# Shaping a nanobody against the ribosomal silencing factor RsfS

Our target was RsfS from Verrucomicrobiota, a bacterial protein that keeps the two ribosomal subunits from joining. The site combined strands bearing hydrophobic side chains, a neighboring helical stretch and nearby loops.

The target sequence: MDSRKLALLCRELADNKKAEDIAILDVRELSSVTDYFVIASGTSEPHLRAIVDEITDKLRDEHDVRPKAIDGTLQAAWVVLDYFDVIVHVMRQDVRERYDLETLWGDAPRLKPRQRRTRTPSRKA

The starting nanobody: EVQLVESGGGLVQPGGSLTLSCAASGFTVSSYLMAWYRQAPGKKRELVAGIFSNGRTGYADSVKGRFTISRDNAKNSVYLQMNSLRAEDTAVYYCAASQNEYLPPGRDVYWGQGTLVTVSS

Backbone model:
């Protein structure tokens, strides 16, 4: 799967579980190890688990995509899903602000979501 | 064996300057994300500044324009130049290193023991 498409899919999956402040950082010109960071916030350990499980289960079951590694822990309120060209950070908001990965990568462009992926059939009458 | 040894902390008056050093062994600082974090009494550890393997830097808003992170590859060391110091900069400062381009909590990040900076009138 194309790394941009994978990043957008990870955002969609995080959004399915009401993750907050979902950002995609395009690091292709800044990093030698990955193409995109997807960063999403949860409010509690069960919420973080729900986000992580939605991403991992759906990518595995619907796309046959598995992570190279999973790092961090739910107890630390920071889980990292390493999908090679996309690295997903699922964090409690206070942990996200304290470690401030987005400031470290502040020169990375943010990727806009594709309109098709955010379209819902809200006018089914 | 990976080691990070911070030095340069001390007592300084408001408006003063200090330079912190982080000497690394067991890895090459230019191949790692290197960062400074700080922890004030009763507070959680927070990012101050970082320098990536390619030389790009990032700074917390609270220190922009006052602090500068740099490295010296020949000495395998990272520095934090702190200018215009304020009482709220009082903290233990920790050097951190990560093979990844992120600094998760846990075993994939190396931490020094810290050096104390006290800013007091």
């Amino acid at each position: 799967m194309d790394s941009r498409k994978l990043a957008l899919l990870c955002r969609e999956l995080a959004d399915n579980k009401k993750a907050e402040d979902i950002a995609i950082l395009d690091v292709r010109e800044l990093s030698s190890v990955t193409d995109y960071f997807v960063i999403a916030s949860g409010t509690s350990e069960p919420h973080l688990r729900a986000i992580v499980d939605e991403i991992t289960d759906k990518l595995r079951d619907e796309h046959d995509v598995r992570p190279k590694a999973i790092d961090g822990t739910l107890q630390a309120a920071w889980v990292v899903l390493d999908y090679f060209d996309v690295i997903v950070h699922v964090m409690r908001q206070d942990v996200r602000e304290r470690y401030d990965l987005e400031t470290l990568w502040g020169d990375a462009p943010r990727l806009k979501p594709r309109q098709r992926r955010t379209r819902t059939p809200s006018r089914k009458a | 064996e990976v080691q990070l040894v911070e030095s340069g902390g001390g007592l300084v008056q408001p408006g003063g300057s200090l330079t912190l050093s982080c000497a690394a062994s067991g890895f090459t600082v230019s191949s790692y994300l290197m960062a400074w974090y700080r922890q004030a009494p009763g507070k959680k550890r927070e990012l101050v500044a970082g320098i990536f393997s390619n030389g790009r830097t990032g700074y917390a808003d609270s220190v922009k324009g006052r602090f500068t992170i740099s490295r010296d590859n020949a000495k395998n060391s990272v520095y934090l130049q702190m200018n215009s110091l304020r009482a709220e900069d009082t903290a233990v400062y920790y050097c951190a290193a990560s093979q990844n381009e992120y600094l998760p909590p846990g075993r994939d990040v190396y931490w020094g023991q810290g050096t104390l900076v006290t800013v007091s009138s």

No experiments were involved, so every structure and binding effect here was a computational prediction. Residues are numbered sequentially along each chain, not by an antibody scheme. Mutations were always in the binder, and each variant was built on the best design up to then, which I'll call the parent sequence.

## CDR2, CDR3 and the surface around target W105

Let's begin with R56N + P105L. In CDR2, R56 lay against target L30 and formed a salt bridge with target D107, while P105 in CDR3 rested on target W78. This variant was predicted to bind much more weakly and was dropped. It could not be placed reliably on the target. Losing the salt bridge may have mattered, but so may losing the rigid proline.

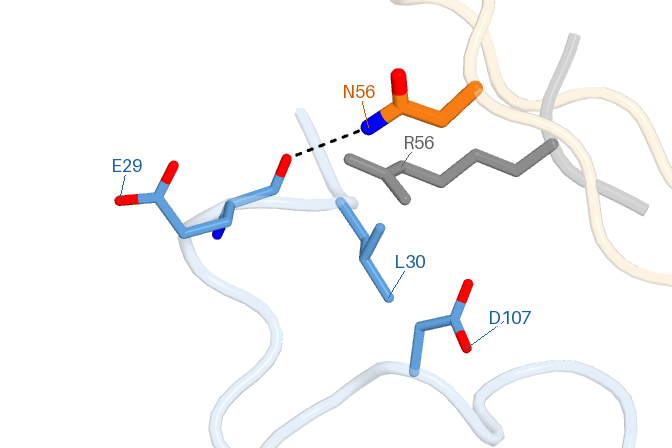
Binder mutation R56N is shown near target E29, L30 and D107, with the old side chain in gray, the new one in orange and target residues in blue. Each close-up shows one of several predicted models, with close polar atoms joined by dashes; the text counts only contacts that most of the models share.

What about a single added hydroxyl? F52Y altered a CDR2 ring that sat against target L104 and W105. The mutation was computed to be unfavorable. Tyrosine kept both contacts, reached target L30 and hydrogen bonded to the backbone of target L104 and W105, so the contacts alone did not explain the loss. Perhaps removing the hydroxyl from water cost more than those bonds repaid.

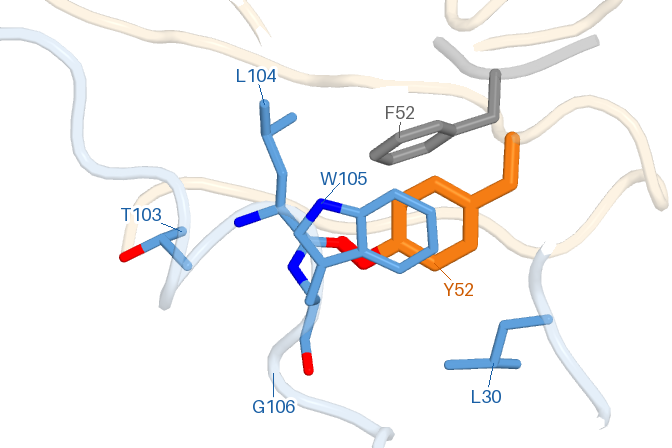
Binder mutation F52Y is shown with target L30, L104 and W105.

Next came R56N + E101L + D108Y. R56 was the partner of target D107, and binder D108 had no steady contact. E101, in CDR3, hydrogen bonded to target S31, lay against target V33 and W105, and made a backbone hydrogen bond with that tryptophan. The combination was expected to hurt badly. No dependable binding arrangement emerged, plausibly because two polar anchors went at once.

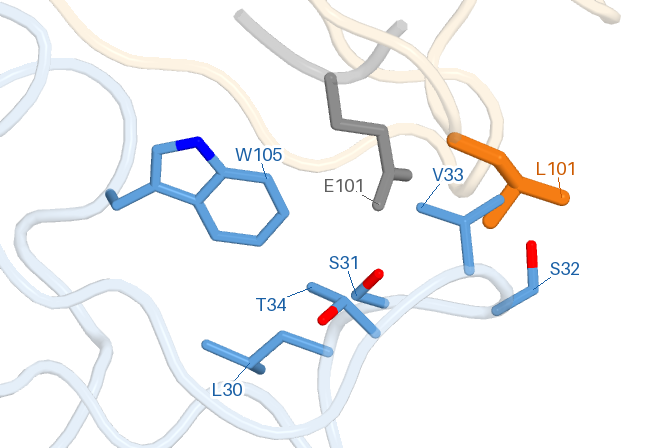
Binder mutation E101L is shown near target S31, V33 and W105, with the variant laid onto the earlier design's pose.

E101G + P104L removed that same glutamate side chain and replaced a CDR3 proline that touched target W78. The prediction was weaker binding, so the starting design remained the parent sequence. The variant's placement was uncertain. Glycine could have both emptied the spot beside target S31 and loosened the loop.

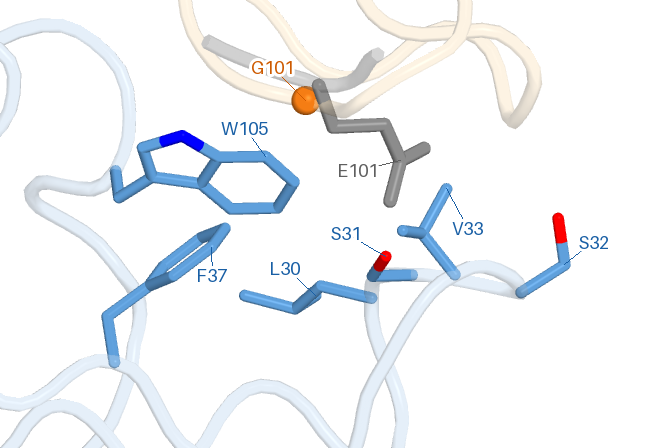
Binder mutation E101G is shown beside target S31, V33 and W105.

Now consider G58N + Q99E + P104L. G58 in CDR2 only grazed target T103 and L104, Q99 in CDR3 had no steady partner, and P104 sat on target W78. This variant was predicted to bind more tightly and became the parent sequence.

N58 nestled against target L104 and hydrogen bonded to its backbone and to target D107. The binder's new L104 met target D71 and V80, E99 still made no lasting contact, and R56 gained a hydrogen bond to the backbone of target L30. Asparagine probably filled space that glycine had left unused, though no mutation could be credited individually.

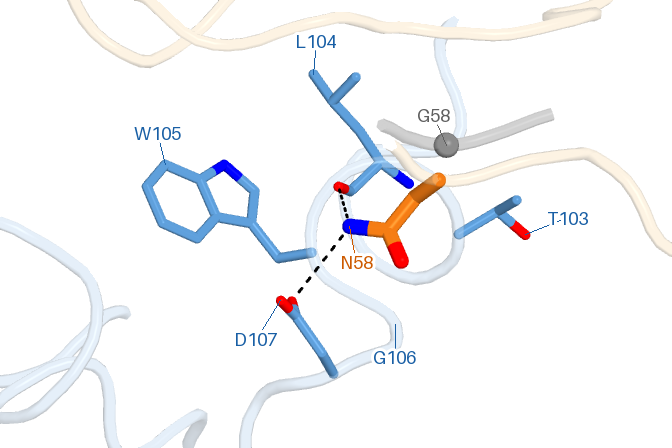
Binder mutation G58N is shown with target T103, L104 and D107.

## The strand surface around target D71

In S53G + R56K + L104F, the CDR2 serine had no regular contact. R56 had engaged target L30, W105 and D107, and binder L104 had touched target D71 and V80. Together these mutations were predicted to impair binding severely, and they were discarded.

The phenylalanine added target W78, and small gains appeared elsewhere, but lysine retained only the packing against target L30. Binder N58 also lost its hydrogen bond to target D107. One reading is that positive charge alone could not replace arginine's broad, hydrogen-bonding tip, although the other mutations may have contributed.

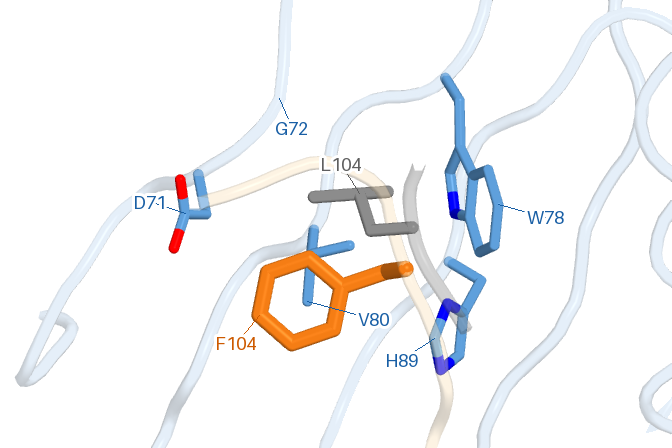
Binder mutation L104F is shown among target D71, W78 and V80.

N100R changed a CDR3 asparagine that had no steady hold on the target. It was expected to help, and it joined the parent sequence. The arginine lay against target D71 and formed a salt bridge with it, while binder L104 picked up target G72. A long, positive side chain apparently reached a carboxylate that asparagine could not.

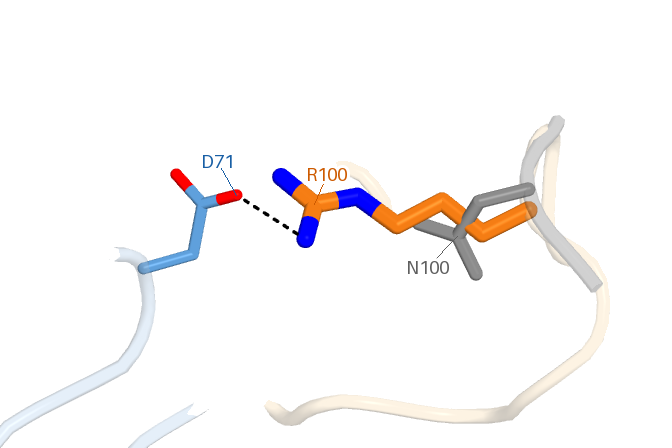
Binder mutation N100R is shown with target D71.

L103K put another positive charge into CDR3, replacing a leucine that merely brushed target W78 and Y99. This was computed to be unfavorable. Lysine formed salt bridges with target D71 and D82, but binder R100 lost its packing against target D71, and binder E101 its packing against target S31 and V33. The new charge may have competed with R100 and pulled the loop out of place.

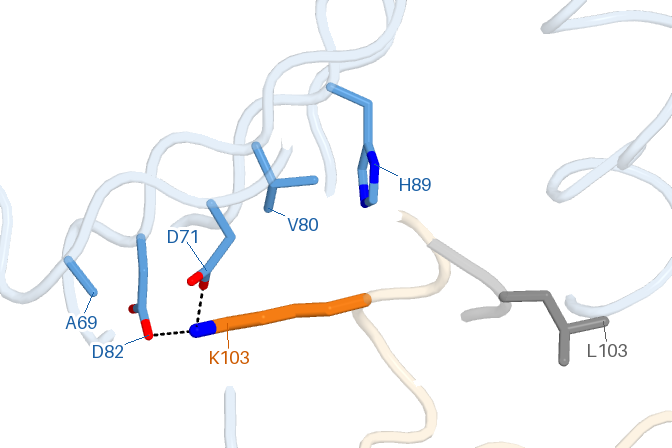
Binder mutation L103K is shown near target D71 and D82, with the old binder laid onto the new pose.

## CDR2 and the end of the target helix

Back in CDR2, F52L exchanged the ring lying against target L104 and W105 for a branched side chain. The variant was predicted to bind more weakly. Leucine held on to target W105 alone, which suggested that it was too small to span both residues.

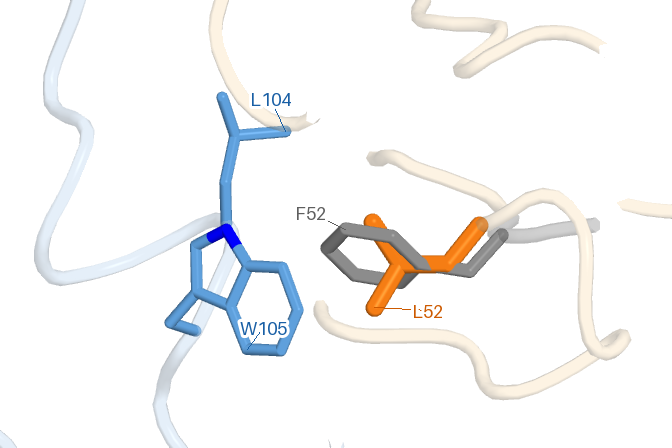
Binder mutation F52L is shown with target L104 and W105.

F52P + N58L replaced the same ring along with the asparagine that hydrogen bonded to target L104 and D107. The pair was computed to be strongly unfavorable, leaving the parent sequence unchanged. There was no trustworthy model of the complex. Still, a leucine side chain cannot make those hydrogen bonds, and proline may have distorted CDR2.

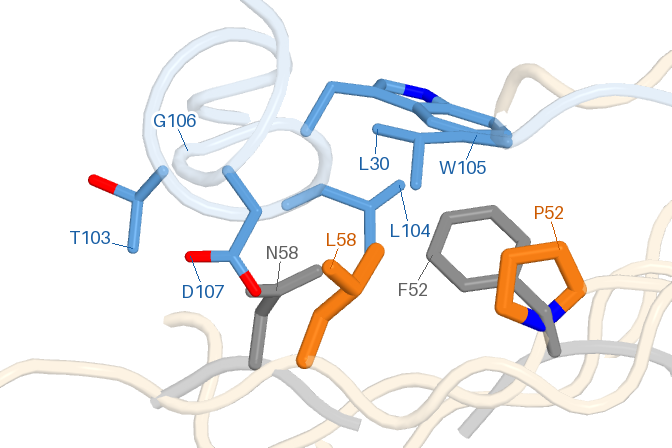
Binder mutations F52P + N58L are shown near target L104, W105 and D107.

## The middle of CDR3 and its neighbors

Take N54D + Y102N + L103N. N54 in CDR2 had hydrogen bonded to the backbone of target L30, and L103 had made only glancing contact. Y102 had been surrounded by target F37, V80, I87, H89 and L101. Binding was predicted to be far weaker.

The nanobody shifted, with N102 meeting target S31, V33 and F37, while D54 and N103 hardly reached the target. Binder E101 lost its hydrogen bond to target S31. A small polar residue was probably a poor filling for the largely hydrophobic space that tyrosine had occupied.

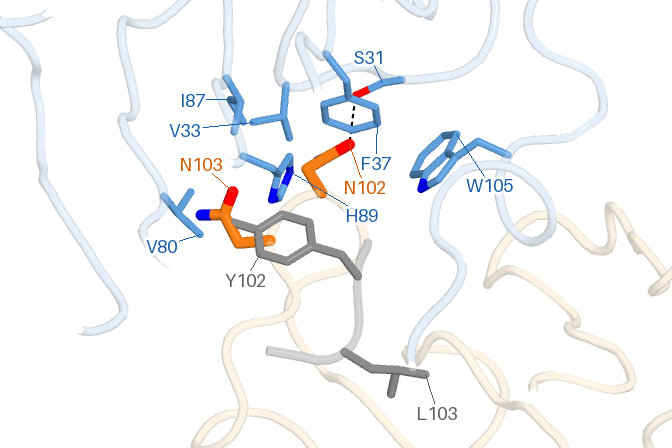
Binder mutations Y102N + L103N are shown with target S31, F37, V80, I87 and H89, with the old binder laid onto the new pose.

R56E + E101R reversed two charges, on the arginine paired with target D107 and the glutamate bonded to target S31. The swap was expected to hurt greatly. It yielded no reliable pose. A glutamate at 56 would likely repel target D107, and arginine may not have fitted at 101.

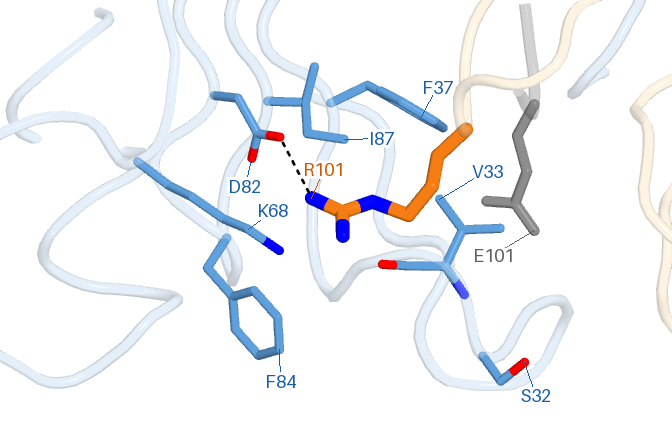
Binder mutation E101R is shown with target V33, F37, D82 and F84.

Then came N58T + R100I + Y102F. N58 had held target L104 and D107, R100 had paired with target D71, and Y102 had occupied the hydrophobic cluster. These mutations were predicted to impair binding sharply.

Threonine stayed against target L104 and hydrogen bonded to the backbone of target T103, but let go of target D107. Isoleucine found no steady partner, and F102 kept only target F37, I87 and H89. Losses at all three positions plausibly added up.

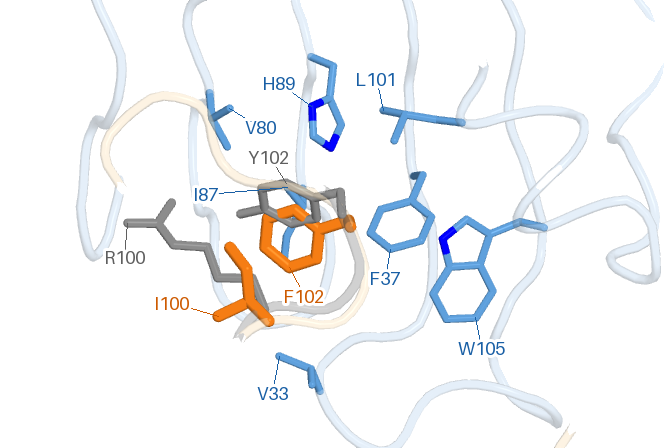
Binder mutations R100I + Y102F are shown with target F37, V80, I87, H89 and L101.

Y102F + L103N took the hydroxyl off that tyrosine and replaced the leucine skimming target W78 and Y99. The result was computed to be unfavorable. F102 now faced target W78, Y99, L101 and L104, while N103 touched target I87 and hydrogen bonded to target H89. Binder R100 lost its salt bridge with target D71. The loop seemed to have rearranged, and either mutation could have been responsible.

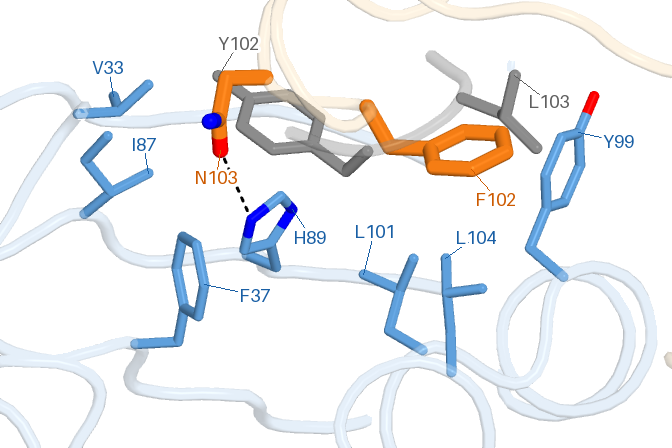
Binder mutations Y102F + L103N are shown near target I87, H89, Y99, L101 and L104.

What about position 101 on its own? E101N put a shorter, neutral side chain where glutamate had met target S31, V33 and W105. The variant was predicted to bind much more weakly. Asparagine kept only a faint contact with target W105, and binder R56, R100 and Y102 each lost some packing. The glutamate may therefore have helped to seat the wider interface.

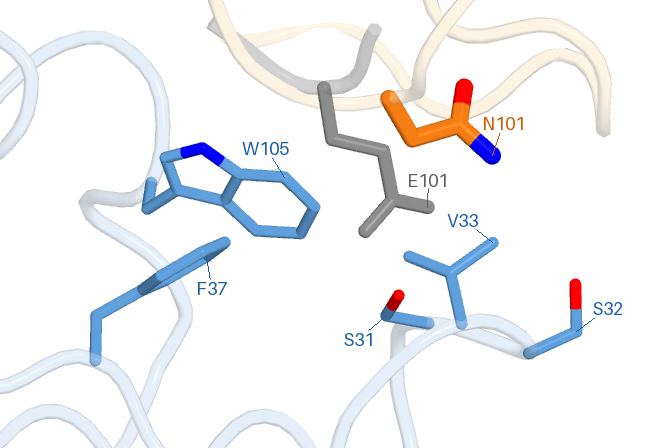
Binder mutation E101N is shown beside target S31, V33 and W105.

E101D kept the negative charge of this partner of target S31 and shortened it by one methylene group. It was computed to be strongly unfavorable, so the parent sequence kept its glutamate. Aspartate scarcely reached target V33 and W105, the bond to target S31 was gone, and binder Y102 slipped off target V80 and H89. Charge alone was evidently insufficient, and the position seemed to need glutamate's reach as well as its polar tip.

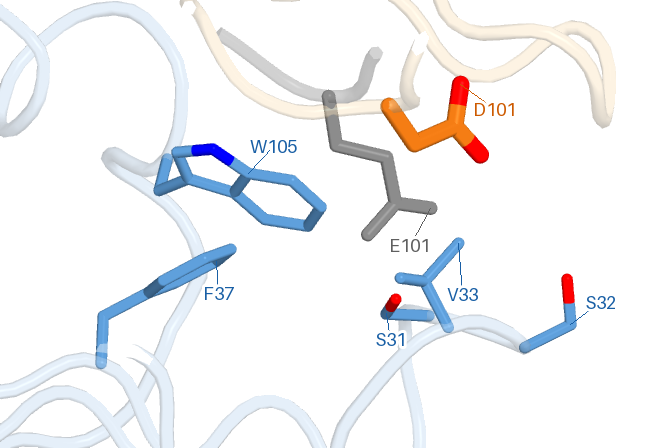
Binder mutation E101D is shown with target S31, V33 and W105.

## Beside target Y99 and T103

Y59F + L103F changed two lightly engaged residues. Y59 in CDR2 just brushed target T103, and L103 did the same to target W78 and Y99. The pair was predicted to improve binding and was carried forward.

F59 remained at the margin, whereas F103 settled against target Y99 and L104. The larger ring probably filled a hydrophobic gap beside the helix. That made L103F the likelier contributor, though neither mutation was tried alone.

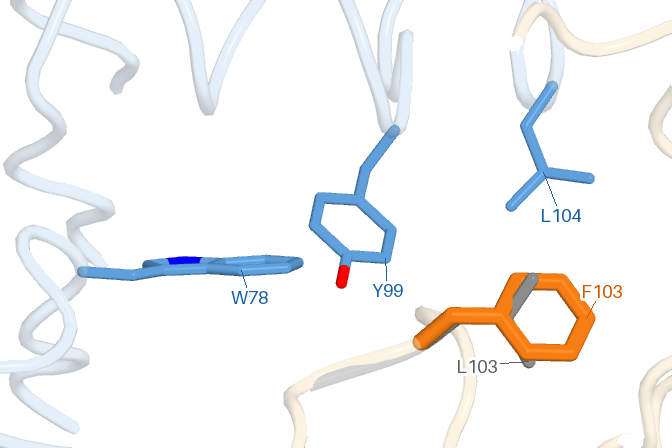
Binder mutation L103F is shown with target W78, Y99 and L104.

## The whole interface

The best design overall carried G58N + Y59F + Q99E + N100R + L103F + P104L. It was predicted to bind much more tightly than the starting nanobody, and its interface was modelled with confidence.

Its sequence: EVQLVESGGGLVQPGGSLTLSCAASGFTVSSYLMAWYRQAPGKKRELVAGIFSNGRTNFADSVKGRFTISRDNAKNSVYLQMNSLRAEDTAVYYCAASEREYFLPGRDVYWGQGTLVTVSS

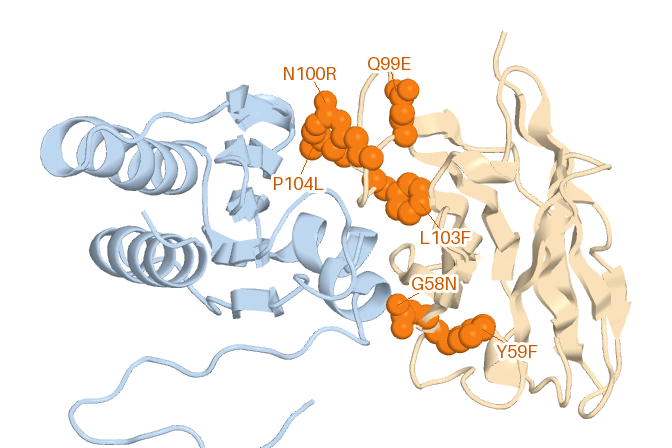
The whole final complex is shown with the target in pale blue, the binder in pale orange and the side chains that differ from the start as orange spheres.

So what did this target want from a binder? In CDR2, the predictions favored phenylalanine at 52 across target L104 and W105, with arginine at 56 and asparagine at 58 both engaging target D107. The framework supported these along the helical stretch, where binder Y37 and W111 met target Y99, and binder L47 met target T103 and L104.

In CDR3, they favored a long, positive arginine at 100 for target D71, a full-length glutamate at 101 for target S31, and tyrosine at 102 against the hydrophobic strands. Nonpolar residues followed, with binder F103, L104 and P105 covering the surface around target W78, V80 and Y99. The evidence was cleanest at positions 52, 100 and 101, where mutations were made singly, while E99 and F59 had no evident role at the interface.

The predictions argued against shortening binder E101, putting a polar or charged residue at 103, and every combination that replaced binder R56 or Y102. Even conservative mutations such as F52Y and E101D were expected to hurt. New hydrogen bonds and salt bridges were no guarantee of a gain, and the favored variants built up underused positions while leaving the binder's F52, R56, E101 and Y102 in place.